Researcher: A histidine sits on a helix at this site, beside a stretch of strands. The target is the C-terminal domain of a TonB family protein from Enterobacterales, and the binder is a nanobody.

Target: MSGHQGWQSEVHQRIAKTKRYPRAALRYRSTGVSHIKVVLDSRGQVIAASLLNSSGTKILDKEALATISRAAPFPTPPETLLVDGRVEFIAPIVFDTTSI

Starting nanobody: QVQLVESGGGLVQPGGSLRLSCAASGFILSDNIMNWYRQVPGQGLEWVTSIFPSGKTRYADSVKGRFTVSRDNPKSTVSLQMNSLKPEDTGVYYCMAIGLSQGDLTHWGQGTQVTVSS

Predicted starting complex, target first:
């Protein structure tokens, strides 16, 4: 339990640390959440990343995908999470202000 | 310890209704985007709906007009009213919280089964 929670926490912290609010999105006060489906290999490298649900804004969605790429490699997934050497998870990439 | 517990699932006939509940403990609900996802048999995990701290809601196209998400911050609960249920709504429904003041950390519940079948 704590191992899975710990790994998930590290993954989300790395994403949050890596994401950037695009200047154009800030200028227009665009906000939203891009839901990205991420597949990692056993070493934390990104095999696939796809937009599961749009934030409503292409600029934010593009940055969300770029954030996943820049954050690689992720912390090594626990072996118990791997299926055929891979782990799949949903990464919500939040671009939020109090206006949402 | 952070915990989300879903309830309210069950067996219902097509056209019926169910109301799911998500009880949160160990964190302040009002600082979170609350989400419902579902795991459909033979398919991947699917986003269903989100409710933001502001009260703004978003819905997947497949459920718009049939599902309504709401939150009760004092009671630390989120609800999903599901009307006009279809067999394709069958799945395990998960509540998920995104902690906006905690580095967008996510917490998942264990799920509640919804079965729409005659």

How do they meet?

Modeller: All structures and changes in binding here come from computation, not measurement. Numbering is sequential, rather than by an antibody scheme. That histidine is target His12, which hydrogen-bonds to Thr106 in the nanobody's CDR3 loop. Ile98 and Leu100, also in CDR3, lie against target Val94. Framework Tyr37 hydrogen-bonds to target His35 and touches target Ile90. Every edit is to the nanobody, and the starting design is the current lead.

Researcher: What about Ile33 to Leu in CDR1, with Ser54 to Val in CDR2?

Modeller: Ile33 rests on target Val94, while Ser54 has no steady partner. Predicted affinity decreases. Leu33 still reaches Val94 and Val54 stays free, but contacts with target Ile90 and Ser9 disappear, as does the His12 hydrogen bond. The altered shape may disturb the fit further away.

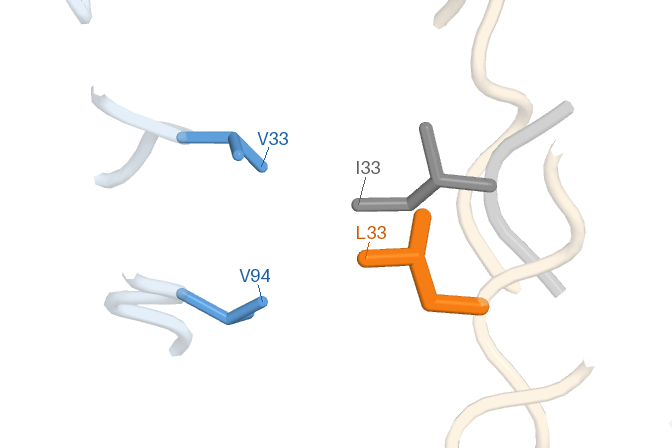
Ile33 to Leu near target Val33 and Val94, with the old side chain gray, the new one orange and target residues blue. Dashes in these pictures mark polar contacts in a single prediction; some don't hold up in repeat predictions, and the text doesn't count them.

Researcher: And Arg58 to Leu in CDR2, with Leu105 to Val in CDR3?

Modeller: Arg58 grazes the target's Ser54 to Gly56 loop, and Leu105 leans on target Ser9. This mutant is expected to reduce affinity sharply, and it has no reliable pose. Both side chains get shorter, so lost reach is a possible cause.

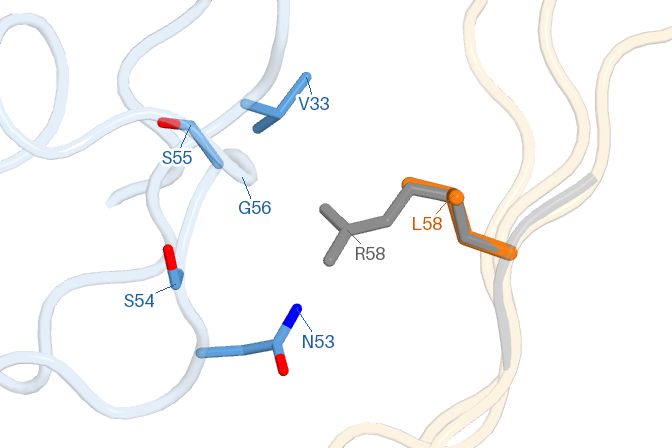
Arg58 to Leu, overlaid on the lead's pose, near target Asn53, Ser54, Ser55 and Gly56.

Researcher: Suppose we take Phe52 to Tyr in CDR2 and Thr106 to Asp.

Modeller: Phe52 covers target Val33. Thr106 touches target Pro92 as well as His12. The pair ranks far worse, and its placement is uncertain. Both edits make a packing side chain more polar, which may suit valine and proline poorly.

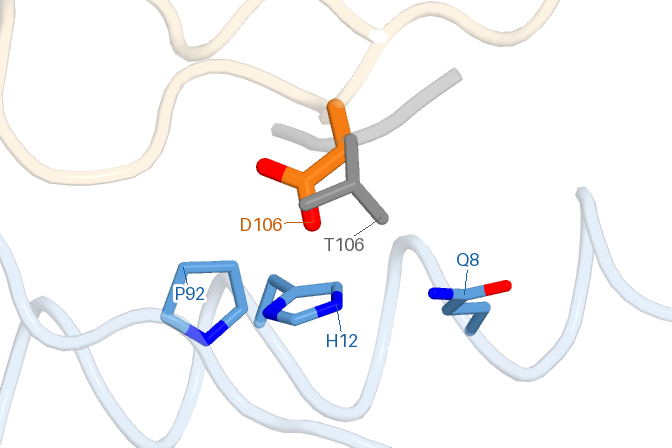
Thr106 to Asp near target Gln8, His12 and Pro92.

Researcher: How does Phe52 to Val fare with Lys56 to Tyr?

Modeller: Both are in CDR2, where Phe52 meets target Val33 and Lys56 has no lasting contact. Predicted affinity decreases steeply. There is no dependable complex to inspect, but valine may be too short to replace the ring.

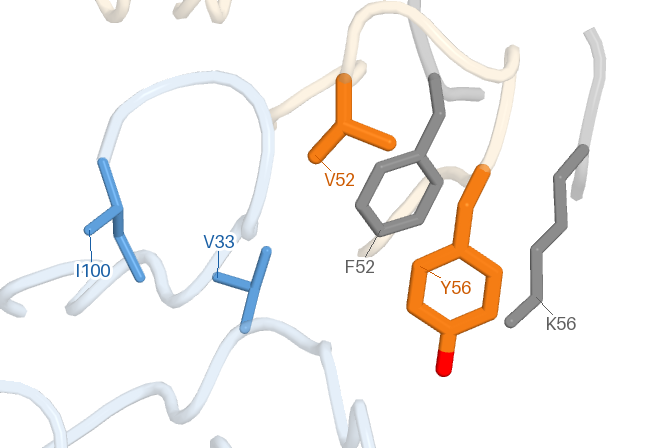
Phe52 to Val and Lys56 to Tyr, with target Val33 and Ile100.

Researcher: Take Ser50 to Phe and Ser54 to Arg, both in CDR2.

Modeller: Ser50 just brushes target His35, and the nanobody's Ser54 is free. The edits are expected to hurt. Phe50 presses on target Val33 and His35, while Arg54 finds no partner. The pose shifts: the framework gains target His4 and Gln5 but loses Ile90 and the His35 hydrogen bond. The ring may be wedging the nanobody aside.

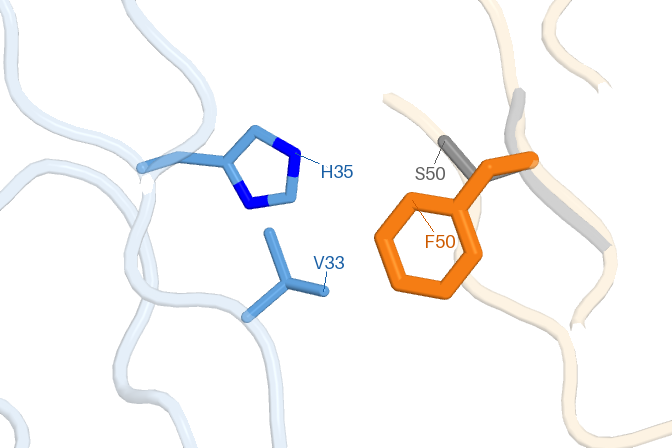
Ser50 to Phe near target Val33 and His35, with the old binder overlaid on the new pose.

Researcher: What happens with Ser54 to Asp and Leu105 to Lys?

Modeller: The nanobody's Ser54 holds nothing, whereas Leu105 sits against target Ser9. This ranks much worse, with no convincing pose. A charge may be a poor substitute for leucine against the helix, though Asp54 could contribute.

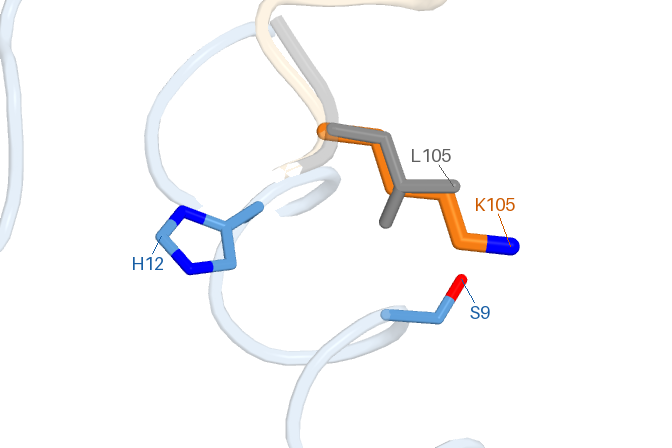
Leu105 to Lys, overlaid on the lead's pose, near target Ser9 and His12.

Researcher: And Asn35 to His in CDR1, with Thr106 to Val?

Modeller: Asn35 lightly touches target His35, and Thr106 contacts target His12 and Pro92. A large decrease in affinity is predicted, and the binding mode is unresolved. Valine keeps threonine's shape without its hydroxyl, while the new histidine might crowd the target's. Either could matter.

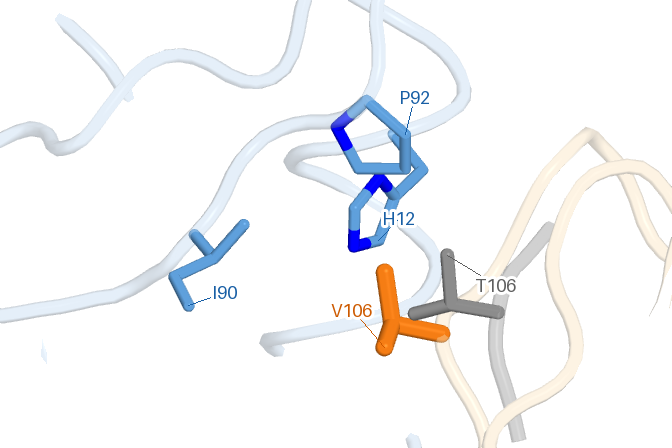
Thr106 to Val, overlaid on the lead's pose, near target His12, Ile90 and Pro92.

Researcher: Consider Gly103 to Gln and Asp104 to Thr, in CDR3.

Modeller: Gly103 skims target His12 and Ala16. Asp104 forms a salt bridge with target Lys19 and touches Val94. The mutant is expected to hurt badly, and no pose is trustworthy. A branched threonine may restrict the loop, but its effect can't be separated from glutamine's.

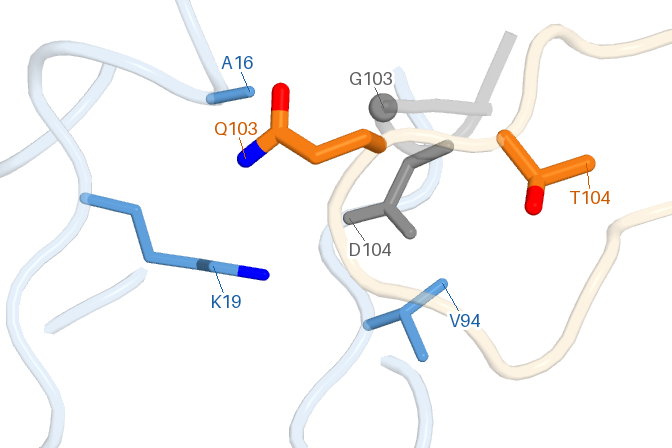
Gly103 to Gln and Asp104 to Thr, with target Ala16, Lys19 and Val94.

Researcher: What of Ile33 to Phe with Leu105 to Tyr?

Modeller: The old residues meet target Val94 and Ser9, respectively. Predicted affinity decreases greatly, without a settled pose. Two aromatic rings may simply not fit where the aliphatic side chains do.

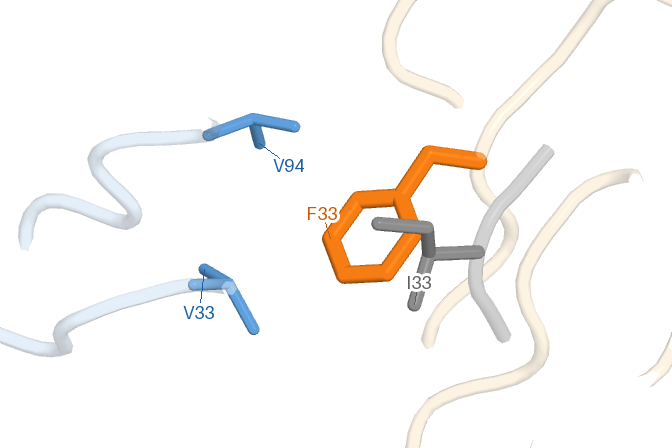
Ile33 to Phe near target Val33 and Val94.

Researcher: How about Ser101 to Arg and Gly103 to Asn, both in CDR3?

Modeller: Ser101 has no steady partner, and Gly103 only skims target His12 and Ala16. These edits are expected to enhance affinity, and both enter the current lead. Arg101 remains free, but Asn103 nestles against target His12, Gln13 and Ala16. His12 gains contact with Leu105 and a hydrogen bond to the Asp104 backbone, while losing its bond to Thr106. Ile33 leaves target Val94, and Leu105 leaves target Ser9. Closer packing along the helix plausibly outweighs those losses.

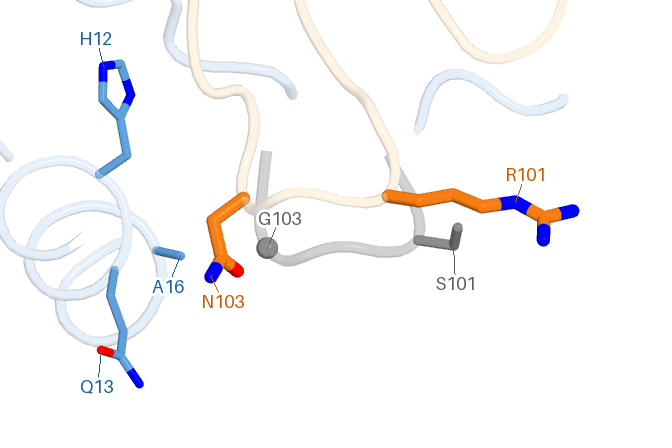
Gly103 to Asn and Ser101 to Arg, with target His12, Gln13 and Ala16.

Researcher: And Asp31 to Lys in CDR1, with Asp104 to Gly?

Modeller: Asp31 makes no steady contact. Asp104 touches target Val94 and bonds to His12 through its backbone. Predicted affinity increases, so the current lead takes both. Lys31 stays free, and Gly104 keeps the backbone bond. Ile33 gains target Val33, Tyr37 packs against target His35, and Arg58 hydrogen-bonds to target Asn53. Glycine may let the nanobody settle closer, though the change in charge could also help.

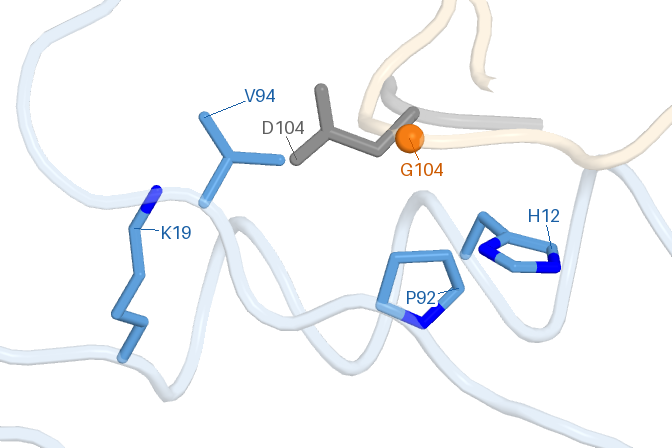
Asp104 to Gly near target His12, Lys19, Pro92 and Val94.

Researcher: What does Ile33 to Leu do alongside Leu105 to Arg?

Modeller: Ile33 now touches target Val33 and Ile100, and Leu105 touches target Gln8 and His12. The mutant ranks worse. Leu33 keeps only Val33. Arg105 stays on His12 and hydrogen-bonds to target Gln5, but Gly104 loses its bond to His12. The new polar contact apparently doesn't repay what is lost.

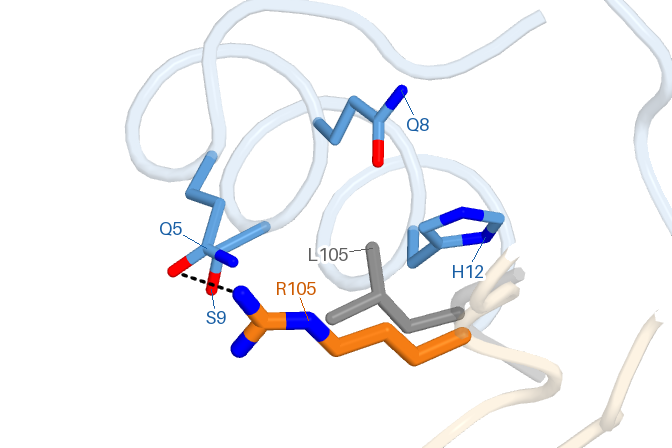
Leu105 to Arg near target Gln5, Gln8, Ser9 and His12.

Researcher: Suppose it's Ser50 to Tyr and Phe52 to His.

Modeller: Ser50 grazes target His35 and Asn53, while Phe52 lies on target Val33 and Ile100. This is expected to reduce affinity. Tyr50 takes over Val33, and His52 hydrogen-bonds to target Asp96. Ile33 moves to target Val94, and Arg58 loses target Asn53. Bulk at position 50 again seems to displace existing contacts.

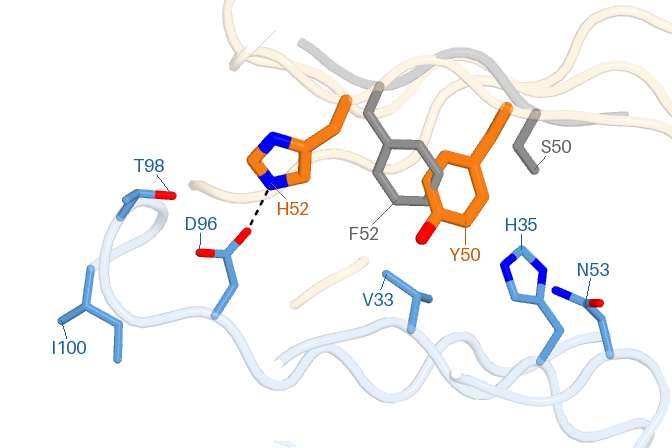
Ser50 to Tyr and Phe52 to His, with target Val33, His35, Asn53 and Asp96.

Researcher: And Phe52 to Trp with Arg58 to Tyr?

Modeller: Phe52 covers target Val33 and Ile100. Arg58 hydrogen-bonds to target Asn53 and the backbone of target Ser54. Predicted affinity decreases markedly, and the pose is in doubt. Tryptophan may be oversized, and tyrosine is unlikely to reproduce arginine's bonds.

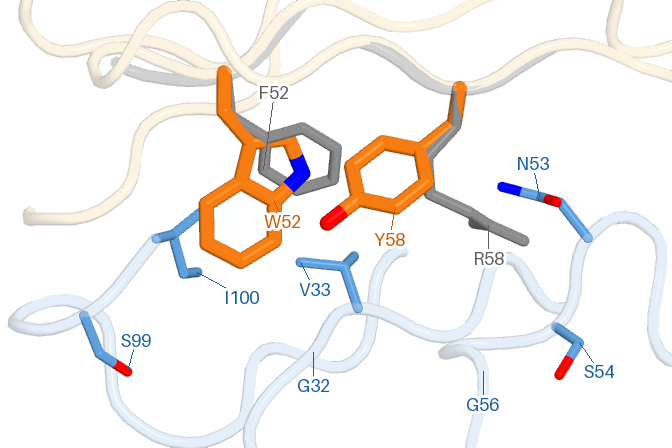
Phe52 to Trp and Arg58 to Tyr, overlaid on the lead's pose, with target Val33, Asn53, Ser54 and Ile100.

Researcher: What about Leu100 to Ser and Asn103 to Lys?

Modeller: Leu100 rests on target Val94, and Asn103 on target His12 and Ala16. Together the edits rank far worse, with no credible placement. Serine gives up nonpolar surface, and lysine may be too long to sit against the helix.

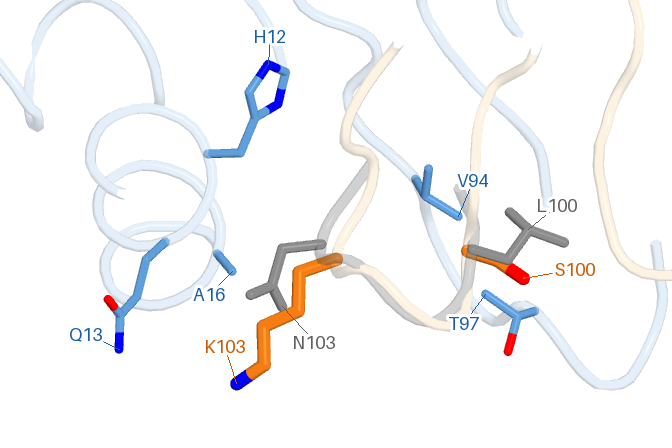
Leu100 to Ser and Asn103 to Lys, overlaid on the lead's pose, with target His12, Ala16 and Val94.

Researcher: Take Ser50 to Tyr with Ile98 to Val.

Modeller: Ser50 lies at the edge of target His35 and Asn53, and Ile98 packs against target His35 and Pro92. The combination is expected to hurt severely. No firm pose emerges, but crowding at 50 and a gap at 98 are both plausible.

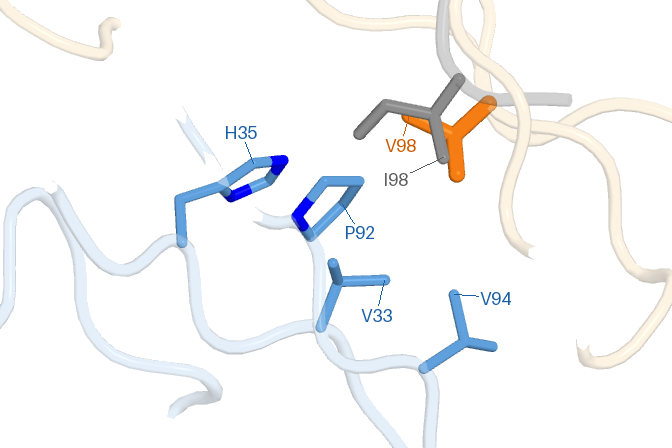
Ile98 to Val near target Val33, His35, Pro92 and Val94.

Researcher: How do Lys56 to Arg and, in CDR3, Gln102 to Glu compare?

Modeller: Lys56 has no steady partner, and Gln102 only brushes target His12. The pair is expected to help, and both edits join the current lead. Arg56 stays free, Glu102 still just brushes His12, and Ile33 loses target Ile100. The contacts don't explain the gain.

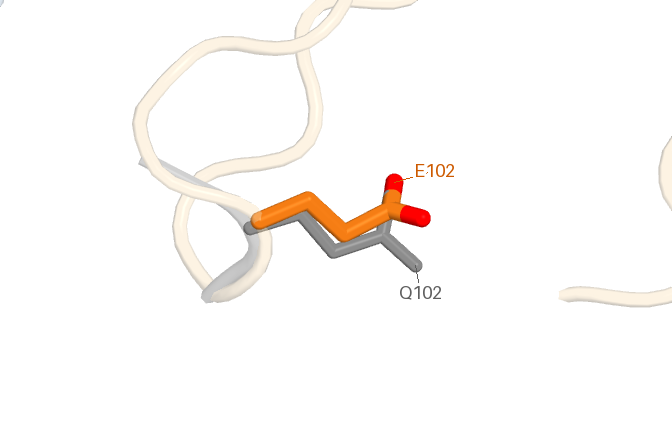
Gln102 to Glu, with no target residue close enough to be drawn.

Researcher: And Ile98 to Val with Asn103 to Thr?

Modeller: Ile98 meets target His35 and Pro92, and Asn103 spans target His12, Gln13 and Ala16. Predicted affinity decreases substantially. Val98 keeps only Pro92. Thr103 retains Ala16 and makes hydrogen bonds to His12 and the backbone of target Pro92 and Val94. Leu45 gains target Ile90, but Leu100 loses Val94. The extra bonds seem not to compensate for the lost packing.

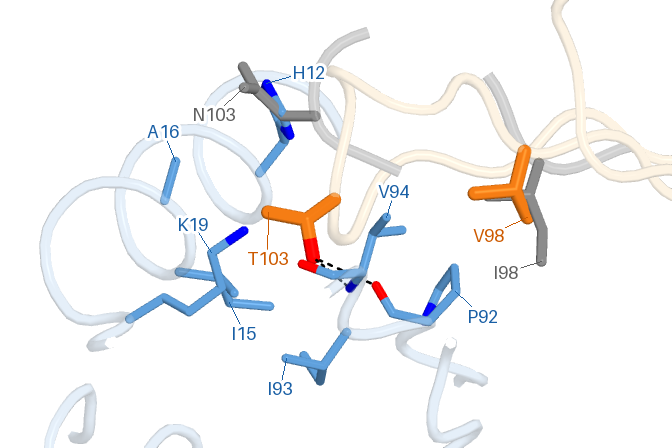
Ile98 to Val and Asn103 to Thr, with target His12, Ala16, Pro92 and Val94.

Researcher: What about Asn35 to Ile with Ile98 to Leu?

Modeller: Asn35 grazes target His35, while Ile98 sits against that histidine and target Pro92. This mutant ranks much worse and lacks a reliable pose. Leucine matches isoleucine's size, so branching may matter, unless Ile35 is responsible.

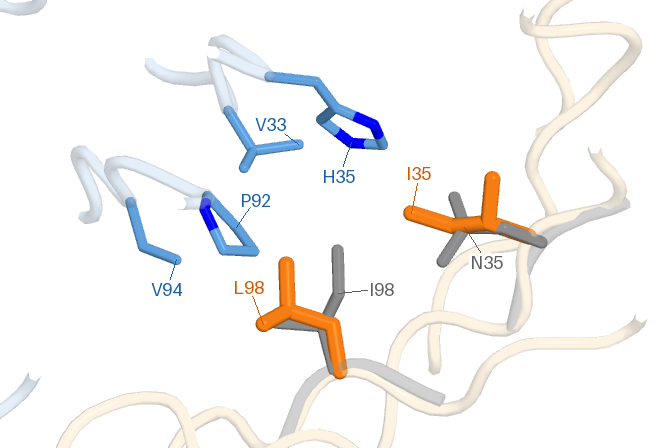
Asn35 to Ile and Ile98 to Leu, overlaid on the lead's pose, with target His35, Pro92 and Val94.

Researcher: Which design comes out best overall?

Modeller: The current lead, which carries Asp31 to Lys, Lys56 to Arg, Ser101 to Arg, Gln102 to Glu, Gly103 to Asn and Asp104 to Gly. It ranks far better than the start, with a confidently predicted interface.

Final nanobody: QVQLVESGGGLVQPGGSLRLSCAASGFILSKNIMNWYRQVPGQGLEWVTSIFPSGRTRYADSVKGRFTVSRDNPKSTVSLQMNSLKPEDTGVYYCMAIGLRENGLTHWGQGTQVTVSS

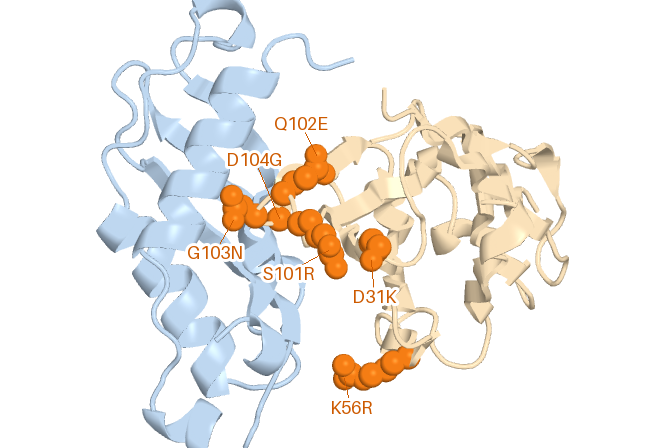
The final complex, with the target pale blue, the binder pale orange and side chains that differ from the start as orange spheres.

Researcher: So what does this target want from a binder?

Modeller: On the helix, the predictions favor surrounding target His12 with a compact asparagine at nanobody position 103, a backbone hydrogen bond from Gly104, and leucine at 105. The starting salt bridge to target Lys19 appears dispensable.

On the strands, they favor closely fitted nonpolar side chains: Ile33 and Phe52 on target Val33, Ile98 on target His35 and Pro92, and Leu100 on target Val94. Thr106 adds packing on Pro92. Framework Tyr37 bonds to His35 and shares target Ile90 with Trp108, while Trp47 meets target Asn53 and Arg58 bonds to the backbone of target Ser54.

Edits come in pairs throughout, so the role of each is inferred. Still, the predictions favor placing new charges at the periphery, and avoiding rings at nanobody position 50, charges at 105, replacements for Phe52 or Ile98, and hydrogen bonds gained at the cost of packing.